# Designing a nanobody against ThiS

The binder covers a patch of the bacterial thiamine biosynthesis protein ThiS made of strands, their neighboring loops and a little helix. The patch offers a phenylalanine, prolines and small nonpolar side chains, alongside glutamates and an arginine. All structures and binding outcomes here are computed predictions, with nothing measured in an experiment.

Target sequence: MTLLINDQPQAFDTLPNLQALLEQLGYQPNQFAVAVNETFVPRGQYRETALQDGDRIEIVAPMQGG

Starting nanobody: AVQLQASGGGFVQPGGSLRLSCAASGFTSDYFLDGWFRQAPGKEREFVSAILNFNGKTYYADSVKGRFTISRDNSKNTVYLQMNSLRAEDTATYYCARYGISPDPSDDDDDAIDVWGQGTQVTVSS

The predicted pose of the binder on its target:
């Protein structure tokens, strides 16, 4: 599947949920907030949030906000 | 721990306006996102709007863009949602939330990262 990570296309094998994506990218959950298609996802819902091909993932942190 | 108190809900006719408030108290991270979510009966909670404290950037769900405006008063530690041109489909319980952001990995894990307020009811009916 291909996802837009902070406006950059990246290819992944099929991922079960948003939590798996974030772990693969090496992000620590408390260092950012995450939006999927402009919808912010509470951290307790990462494992329940399915990903689809073409989803836009925005990872927001003070050093990356802007 | 951060506590959030949402208020300002009510009954309004279609096309009307309401302003919701979410007052925060307690310790908070230096960096956080304040957001509004809503849930209609029998539906999943959905994102409405958010604002980042460190750069002021705002986000809106497509269904509310152009009608709702989020803002924050740092001196009162309060976030507002101005809702204009309300529609029957906006009827829901509205929840505010704060997502703490700790860019320094040495920060304490027991900080309240995702905090939810009690809901305030918005009913749009003719």
């Amino acid at each position: 599947m291909t996802l837009l990570i902070n406006d950059q296309p990246q290819a992944f094998d099929t991922l079960p949920n948003l939590q798996a994506l974030l772990e693969q990218l090496g992000y620590q959950p408390n260092q950012f907030a995450v939006a999927v298609n402009e919808t912010f996802v509470p951290r307790g819902q990462y494992r329940e949030t399915a990903l689809q091909d073409g989803d836009r993932i925005e990872i927001v942190a003070p050093m990356q906000g802007g | 721990a951060v506590q959030l108190q949402a208020s300002g809900g009510g009954f309004v006719q279609p096309g009307g306006s309401l302003r919701l408030s979410c007052a925060a108290s307690g310790f908070t991270s230096d960096y956080f996102l304040d957001g509004w979510f809503r849930q209609a009966p029998g539906k999943e909670r959905e994102f409405v709007s958010a604002i980042l404290n460190f750069n002021g950037k705002t986000y809106y769900a497509d269904s509310v863009k152009g009608r709702f405006t989020i803002s924050r008063d740092n001196s009162k530690n309060t976030v507002y949602l101005q809702m204009n041109s309300l529609r029957a489909e906006d009827t829901a319980t509205y929840y505010c939330a704060r997502y703490g952001i700790s860019p320094d990995p040495s920060d304490d894990d027991d900080d309240a990262i995702d905090v939810w307020g009690q809901g305030t009811q918005v009913t749009v009916s003719s």

Numbering runs sequentially along each chain, rather than by an antibody scheme. Target residues are marked "ThiS" or "target"; all others belong to the binder. Each variant is made from the incumbent, the best design so far, and its mutations are carried forward only if it improves on that design.

1. In CDR2, Y59 touches ThiS F40 and hydrogen-bonds to ThiS E58. In CDR3, Y99 meets target P42, I101 meets target Q31, F32 and P62, and I113 grazes target R43. True or false: Y59->L + Y99->M + I101->Y + I113->D makes a weaker binder? Result: True, predicted binding weakens. The variant cannot be placed reliably on the target. Losing two aromatic contacts may matter, but no single mutation can be blamed.

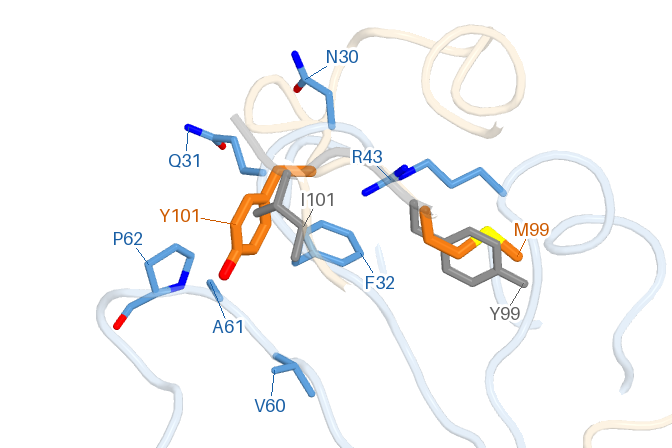
I101->Y + Y99->M laid onto the incumbent's pose near ThiS F32, R43 and P62, with old side chains gray, new ones orange and target residues blue. Each close-up shows one of several predicted models, with close polar atoms joined by dashes; a bond that most other predictions lack is treated as absent in the text.

2. S29 in CDR1 and N53 in CDR2 make no lasting contact. In CDR3, S102 forms a backbone-to-backbone hydrogen bond with ThiS N30, and I113 brushes ThiS R43. Is the interaction likely to be reinforced by S29->P + N53->D + S102->A + I113->L? Result: No, it is predicted to stay about the same. A102 keeps the bond, which needs no serine hydroxyl, and the other three have no steady partner.

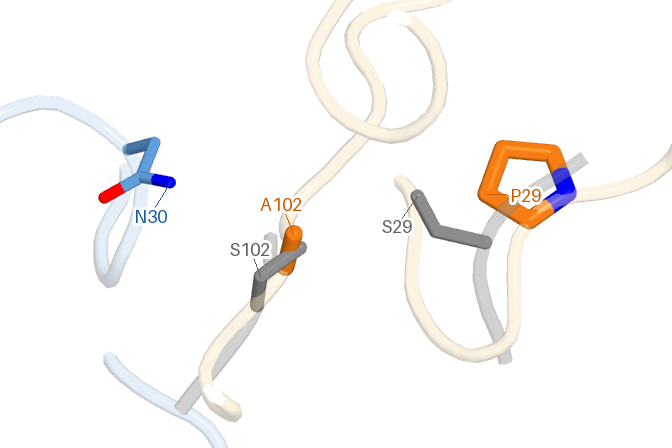
S102->A + S29->P, shown with ThiS N30.

3. Two CDR2 residues engage ThiS E58: K57 through a salt bridge, and Y59 through a hydrogen bond while also lying against ThiS F40. What is the expected outcome of K57->Y + Y59->K? Result: Diminished binding is predicted, with no dependable bound structure. The swap preserves overall charge, which suggests that the placement of the ring and the charge matters.

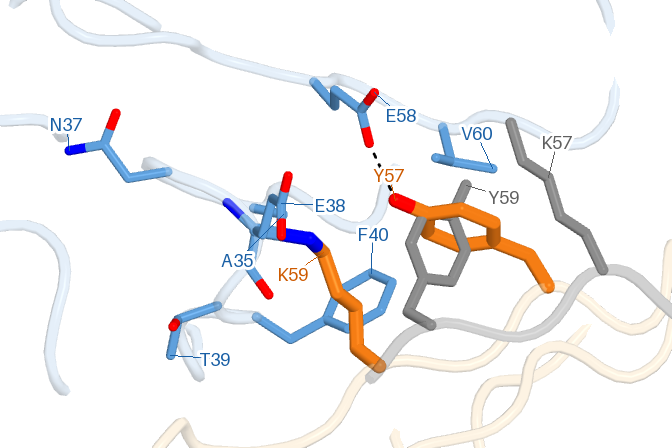
Y59->K + K57->Y near ThiS E38, F40 and E58.

4. L33 in CDR1 rests on ThiS F40, and Y99 in CDR3 on ThiS P42. Would L33->V + Y99->F compromise the binder's hold? Result: Unlikely; the modelled hold tightens, and this becomes the incumbent. V33 retains its contact, while F99 reaches both target F40 and P42. L52 gains target A33, and Y59 shifts its packing from target E58 to E38. Trimming a carbon and a hydroxyl may let the nonpolar surfaces fit more closely, though the two effects cannot be separated.

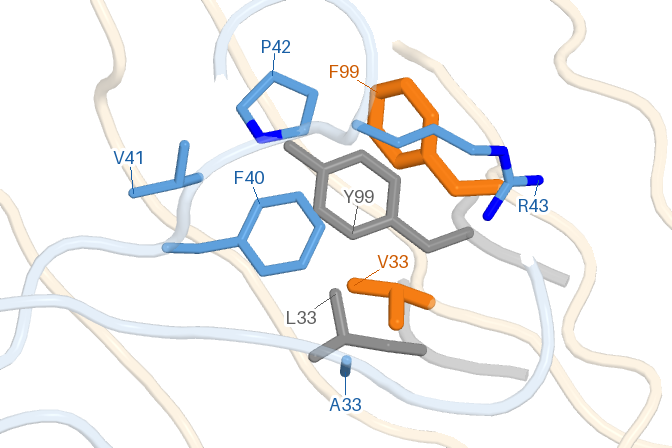
Y99->F + L33->V around ThiS F40 and P42.

5. Y31 in CDR1 lies against ThiS P62, and S102 bonds to the backbone of ThiS N30. Does Y31->F + S102->N leave the target more firmly bound than the incumbent does? Result: No, about as firmly in the prediction. Both contacts survive, plausibly because one uses the retained ring and the other only backbone.

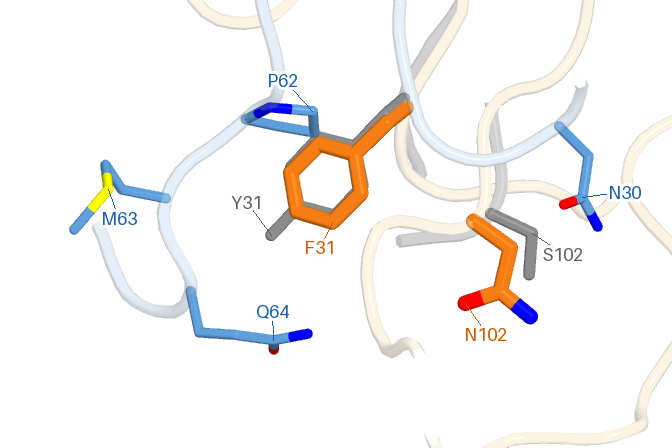
Y31->F + S102->N with ThiS N30 and P62.

6. G100 in CDR3 hydrogen-bonds through its backbone to ThiS R43. True or false: G100->Q weakens the binder? Result: False; computed binding barely shifts. Q100 loses the bond and only skims target N30 and R43, so this bond appears dispensable, at least with glutamine here.

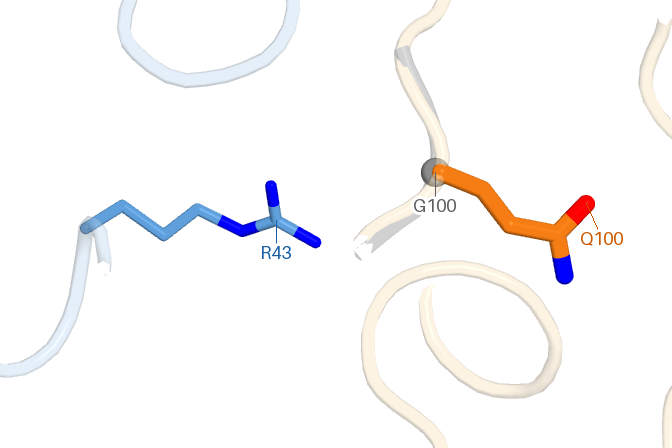
G100->Q beside ThiS R43.

7. V33 touches ThiS F40, and L52 in CDR2 covers ThiS A33 and V60. S102 bonds to target N30, while its neighbor P103 bonds to target Q31 and touches target P62 and Q64. Is the interaction likely to be reinforced by V33->F + L52->A + S102->Q + P103->L? Result: No, it is predicted to be badly undermined, and no clear docking emerges. Crowding at 33, a cavity at 52 and a looser CDR3 are all possible causes.

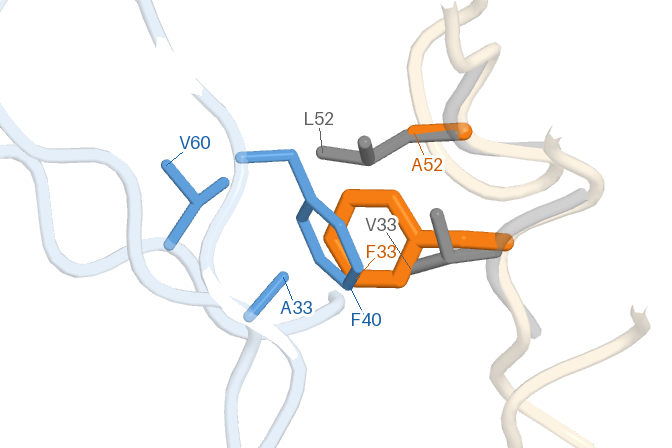
V33->F + L52->A laid onto the incumbent's pose near ThiS A33, F40 and V60.

8. D104 in CDR3 has only glancing contact with ThiS Q31 and Q64. What is the expected outcome of D104->N? Result: Essentially unchanged predicted binding. N104 still grazes target Q31, and the negative charge seems to contribute little at this edge.

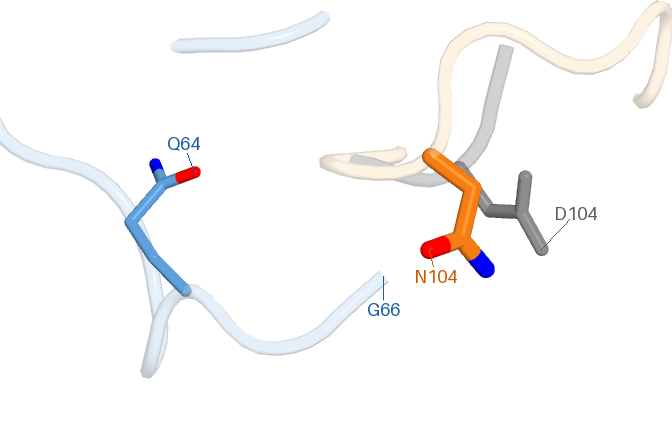
D104->N near ThiS Q64 and G66.

9. The methyl group of A50 in CDR2 sits against ThiS F40. Would A50->L compromise the hold? Result: Yes, the predicted hold suffers severely, and the binder has no well-defined placement. This lone mutation suggests that the space beside target F40 is too tight for leucine, however well their nonpolar chemistry matches.

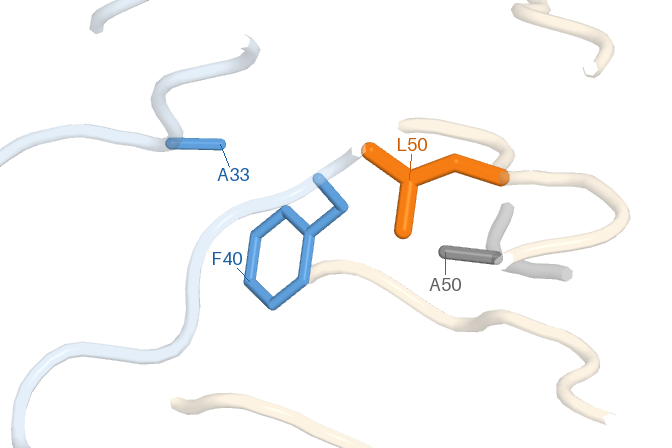
A50->L beside ThiS A33 and F40.

10. Y31 meets ThiS P62, A50 meets ThiS F40, K57 pairs with ThiS E58, and Y59 spans ThiS A35, E38 and F40. Does Y31->F + A50->L + K57->R + Y59->E leave the target more firmly bound? Result: No, far less firmly by prediction, with no trustworthy structure. A50->L is damaging enough alone to account for this, and E59 may add repulsion near the target's glutamates.

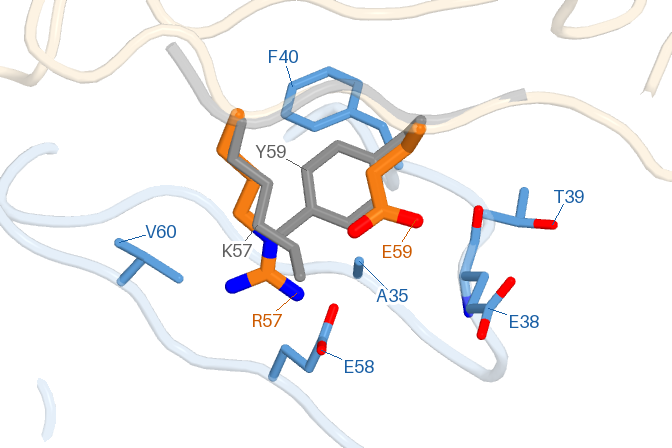
Y59->E + K57->R laid onto the incumbent's pose near ThiS E38, F40 and E58.

11. L52 lies over the strand residues ThiS A33 and V60. True or false: L52->Y makes a weaker binder? Result: False, predicted binding strengthens, and Y52 joins the incumbent. It keeps target A33 and trades target V60 for F40, so the benefit may come from one aromatic ring meeting another. The gain comes even though F54 loses target A61 and K57 loses its salt bridge to target E58.

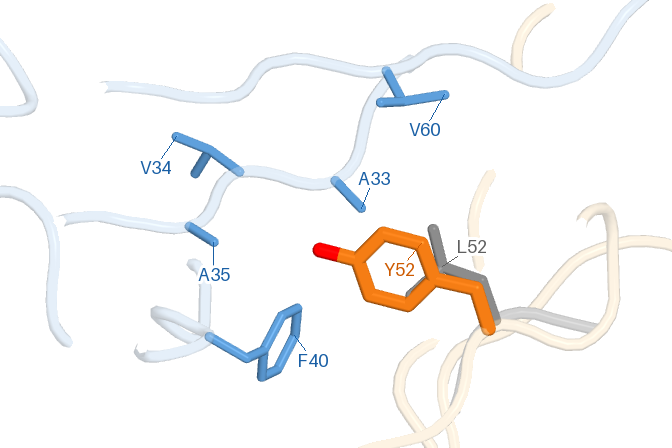
L52->Y among ThiS A33, F40 and V60.

12. F99 covers ThiS F40 and P42. P103 touches ThiS P62 and Q64, its backbone now bonding to the latter. Is the interaction likely to be reinforced by F99->H + P103->S? Result: No, the computed interaction is greatly undermined. H99 touches target A33, F40 and R43 and hydrogen-bonds to target R43 and the F32 backbone, and the K57 salt bridge returns. However, H99 leaves target P42, and S103 merely brushes target Q31. The new polar bonds apparently fail to repay the lost packing or proline rigidity.

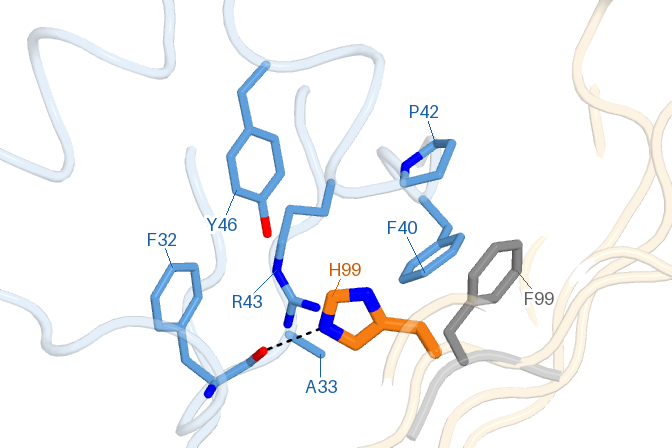
F99->H with ThiS F32, F40, P42 and R43.

13. Along CDR3, F99 meets ThiS F40 and P42, I101 meets ThiS Q31, F32, A33 and P62, P103 meets ThiS P62 and Q64, and P105 skims ThiS Q31. What is the expected outcome of F99->L + I101->P + P103->T + P105->L? Result: Sharply diminished predicted binding, without a credible bound arrangement. Removing two prolines and adding another could reshape the loop, and two broad nonpolar contacts change as well.

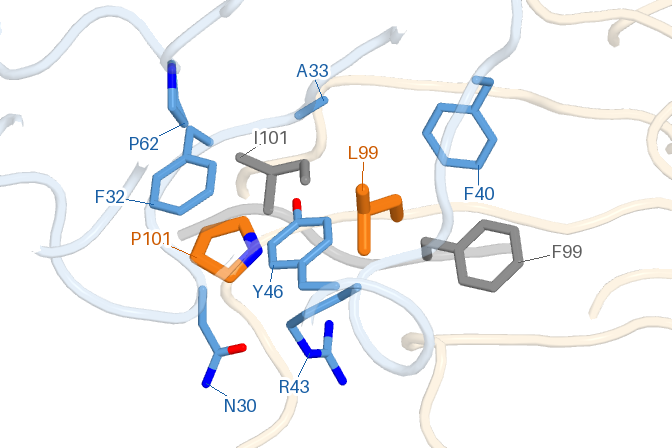
F99->L + I101->P near ThiS F32, A33, F40 and P62.

14. V33, Y52 and F99 all touch ThiS F40, while I113 grazes ThiS R43. Would V33->I + Y52->L + F99->Y + I113->L compromise the hold? Result: Yes, the modelled hold is much weaker. I33 reaches target A33 and F40, and Y99 keeps target F40 and P42, but L52 retreats to target V60 and L113 has no steady partner. Y59 loses its hydrogen bond to target E58 and I101 loses target A33, although the K57 salt bridge returns. Undoing the helpful L52->Y probably contributes.

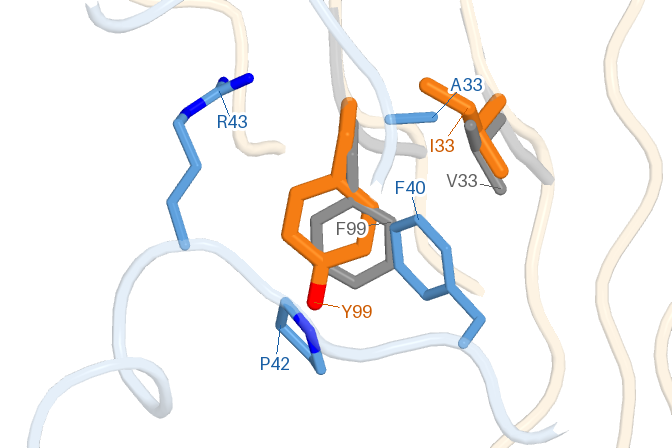
F99->Y + V33->I around ThiS A33, F40 and P42.

15. S29 in CDR1 and D108 in CDR3 lack stable contacts, S102 bonds to the ThiS N30 backbone, and I113 just reaches ThiS R43. Does S29->F + S102->L + D108->T + I113->L leave the target more firmly bound? Result: Yes, firmer binding is predicted, and all four mutations are kept. F29 and T108 remain without steady contacts, and L102 preserves the backbone bond. L113 settles against target N30 and R43 as A112 lets go of the former. That packing may help, but L113 does not form it in variants 2 or 14, so the credit belongs to the combination.

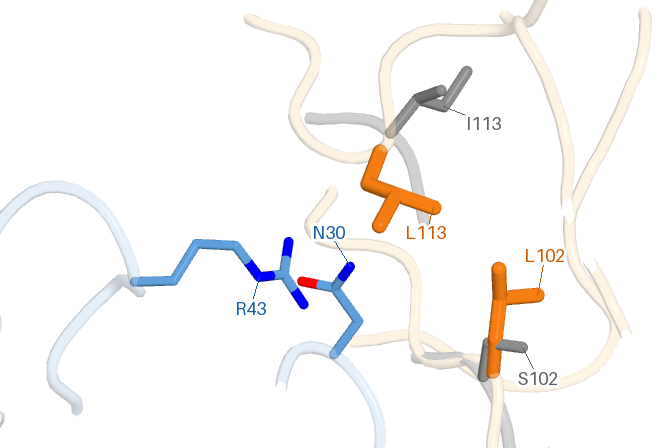
S102->L + I113->L with ThiS N30 and R43.

16. F54 in CDR2 bridges ThiS V60 and P62. True or false: F54->L weakens the binder? Result: True, predicted binding falls steeply. L54 retains only target P62, and Y52 loses target A33 and F40, while the K57 salt bridge reappears. The ring at 54 probably both covers the target and helps position its neighbor.

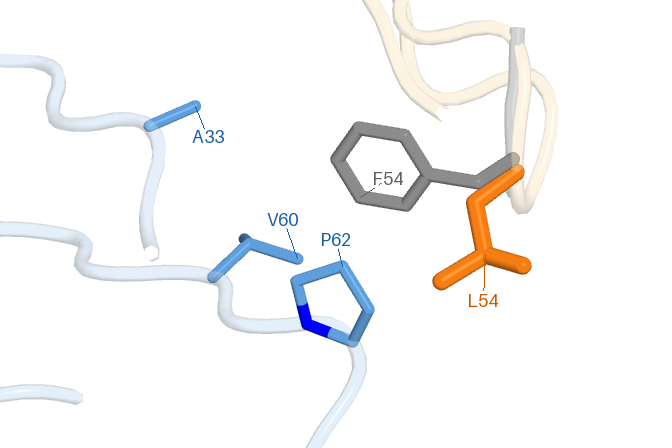
F54->L near ThiS A33, V60 and P62.

17. Y31 touches ThiS P62, A50 touches ThiS F40, and G100 bonds to ThiS R43. Y59 lies along target A35, E38 and E58, hydrogen-bonding to the last. Is the interaction likely to be reinforced by Y31->I + A50->F + Y59->K + G100->A? Result: No, it is expected to be heavily undermined, and the binder's position is uncertain. Bulk at 50 is a natural suspect after variant 9, though two tyrosine rings also disappear.

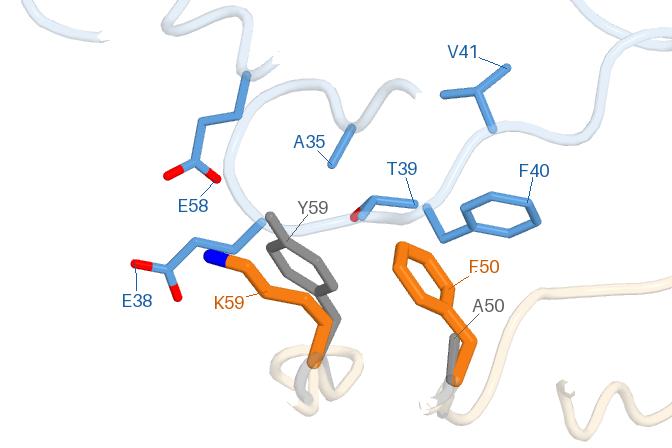
Y59->K + A50->F laid onto the incumbent's pose near ThiS E38, F40 and E58.

18. Y31 rests on ThiS P62, and P105 lightly touches ThiS Q31. What is the expected outcome of Y31->R + P105->L? Result: Much poorer predicted binding, with no reliable complex to inspect. Flexible, charged arginine may cover a proline less well than a ring does, or CDR3 may need the stiffness of P105.

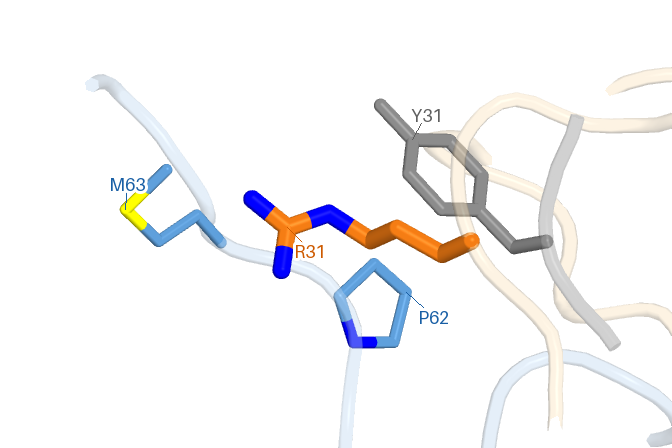
Y31->R beside ThiS P62 and M63.

19. G100, which has no side chain, still offers its backbone to ThiS R43. Would G100->L compromise the hold? Result: Yes, the predicted hold weakens. L100 keeps the hydrogen bond, so the contacts do not explain the loss. Since glutamine is tolerated in variant 6, size alone is an unlikely reason.

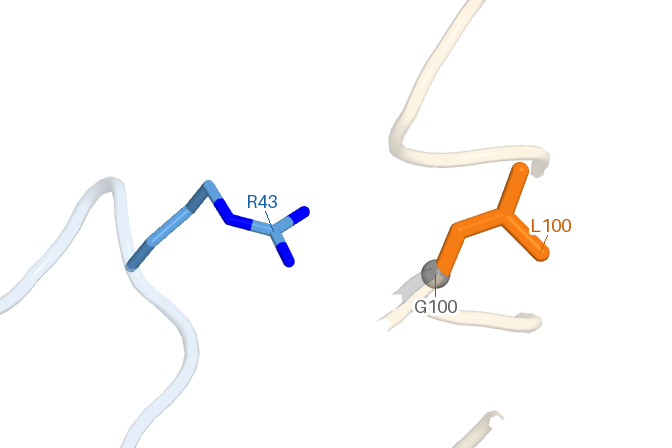
G100->L beside ThiS R43.

The best design overall is variant 15, which carries S29->F + L33->V + L52->Y + Y99->F + S102->L + D108->T + I113->L. It is predicted to bind far better than the starting nanobody, with moderate confidence in the modelled interface.

Final sequence: AVQLQASGGGFVQPGGSLRLSCAASGFTFDYFVDGWFRQAPGKEREFVSAIYNFNGKTYYADSVKGRFTISRDNSKNTVYLQMNSLRAEDTATYYCARFGILPDPSDTDDDALDVWGQGTQVTVSS

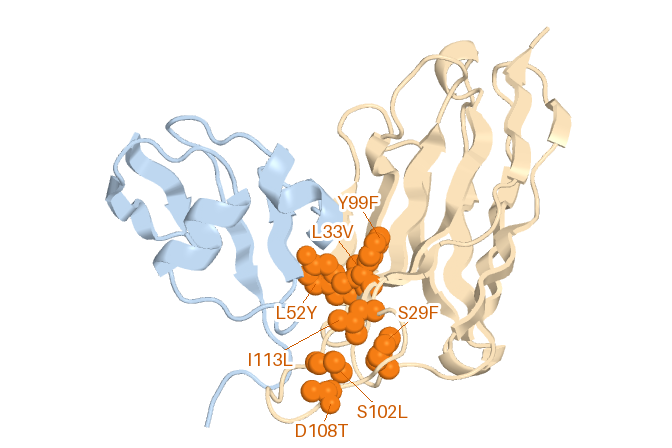
The whole final complex, with ThiS pale blue, the nanobody pale orange and side chains that differ from the start as orange spheres.

What does ThiS want from a binder? The predictions favor a snug nonpolar enclosure of target F40 and P42, built from small side chains at V33 and A50, rings at Y52 and F99, and framework F37 and F47. They also favor covering target P62 with aromatic residues at 31 and 54 and the nonpolar I101, with F54 extending to target V60.

Around these patches, the favored design keeps Y59 hydrogen-bonded to target E58, K65 paired with target E38, and D114 paired with target R43, where L113 also rests. Position 102 bonds through its backbone and accepts several side chains.

The predictions argue against enlarging A50 or putting leucine at 54 or 100. Less conclusively, since these mutations come only in combinations, they disfavor removing the rings at 31, 59 and 99 or the CDR3 prolines. They also discourage trading packing for polar bonds: the salt bridge from K57 to target E58 returns in several much poorer variants and is absent from the best.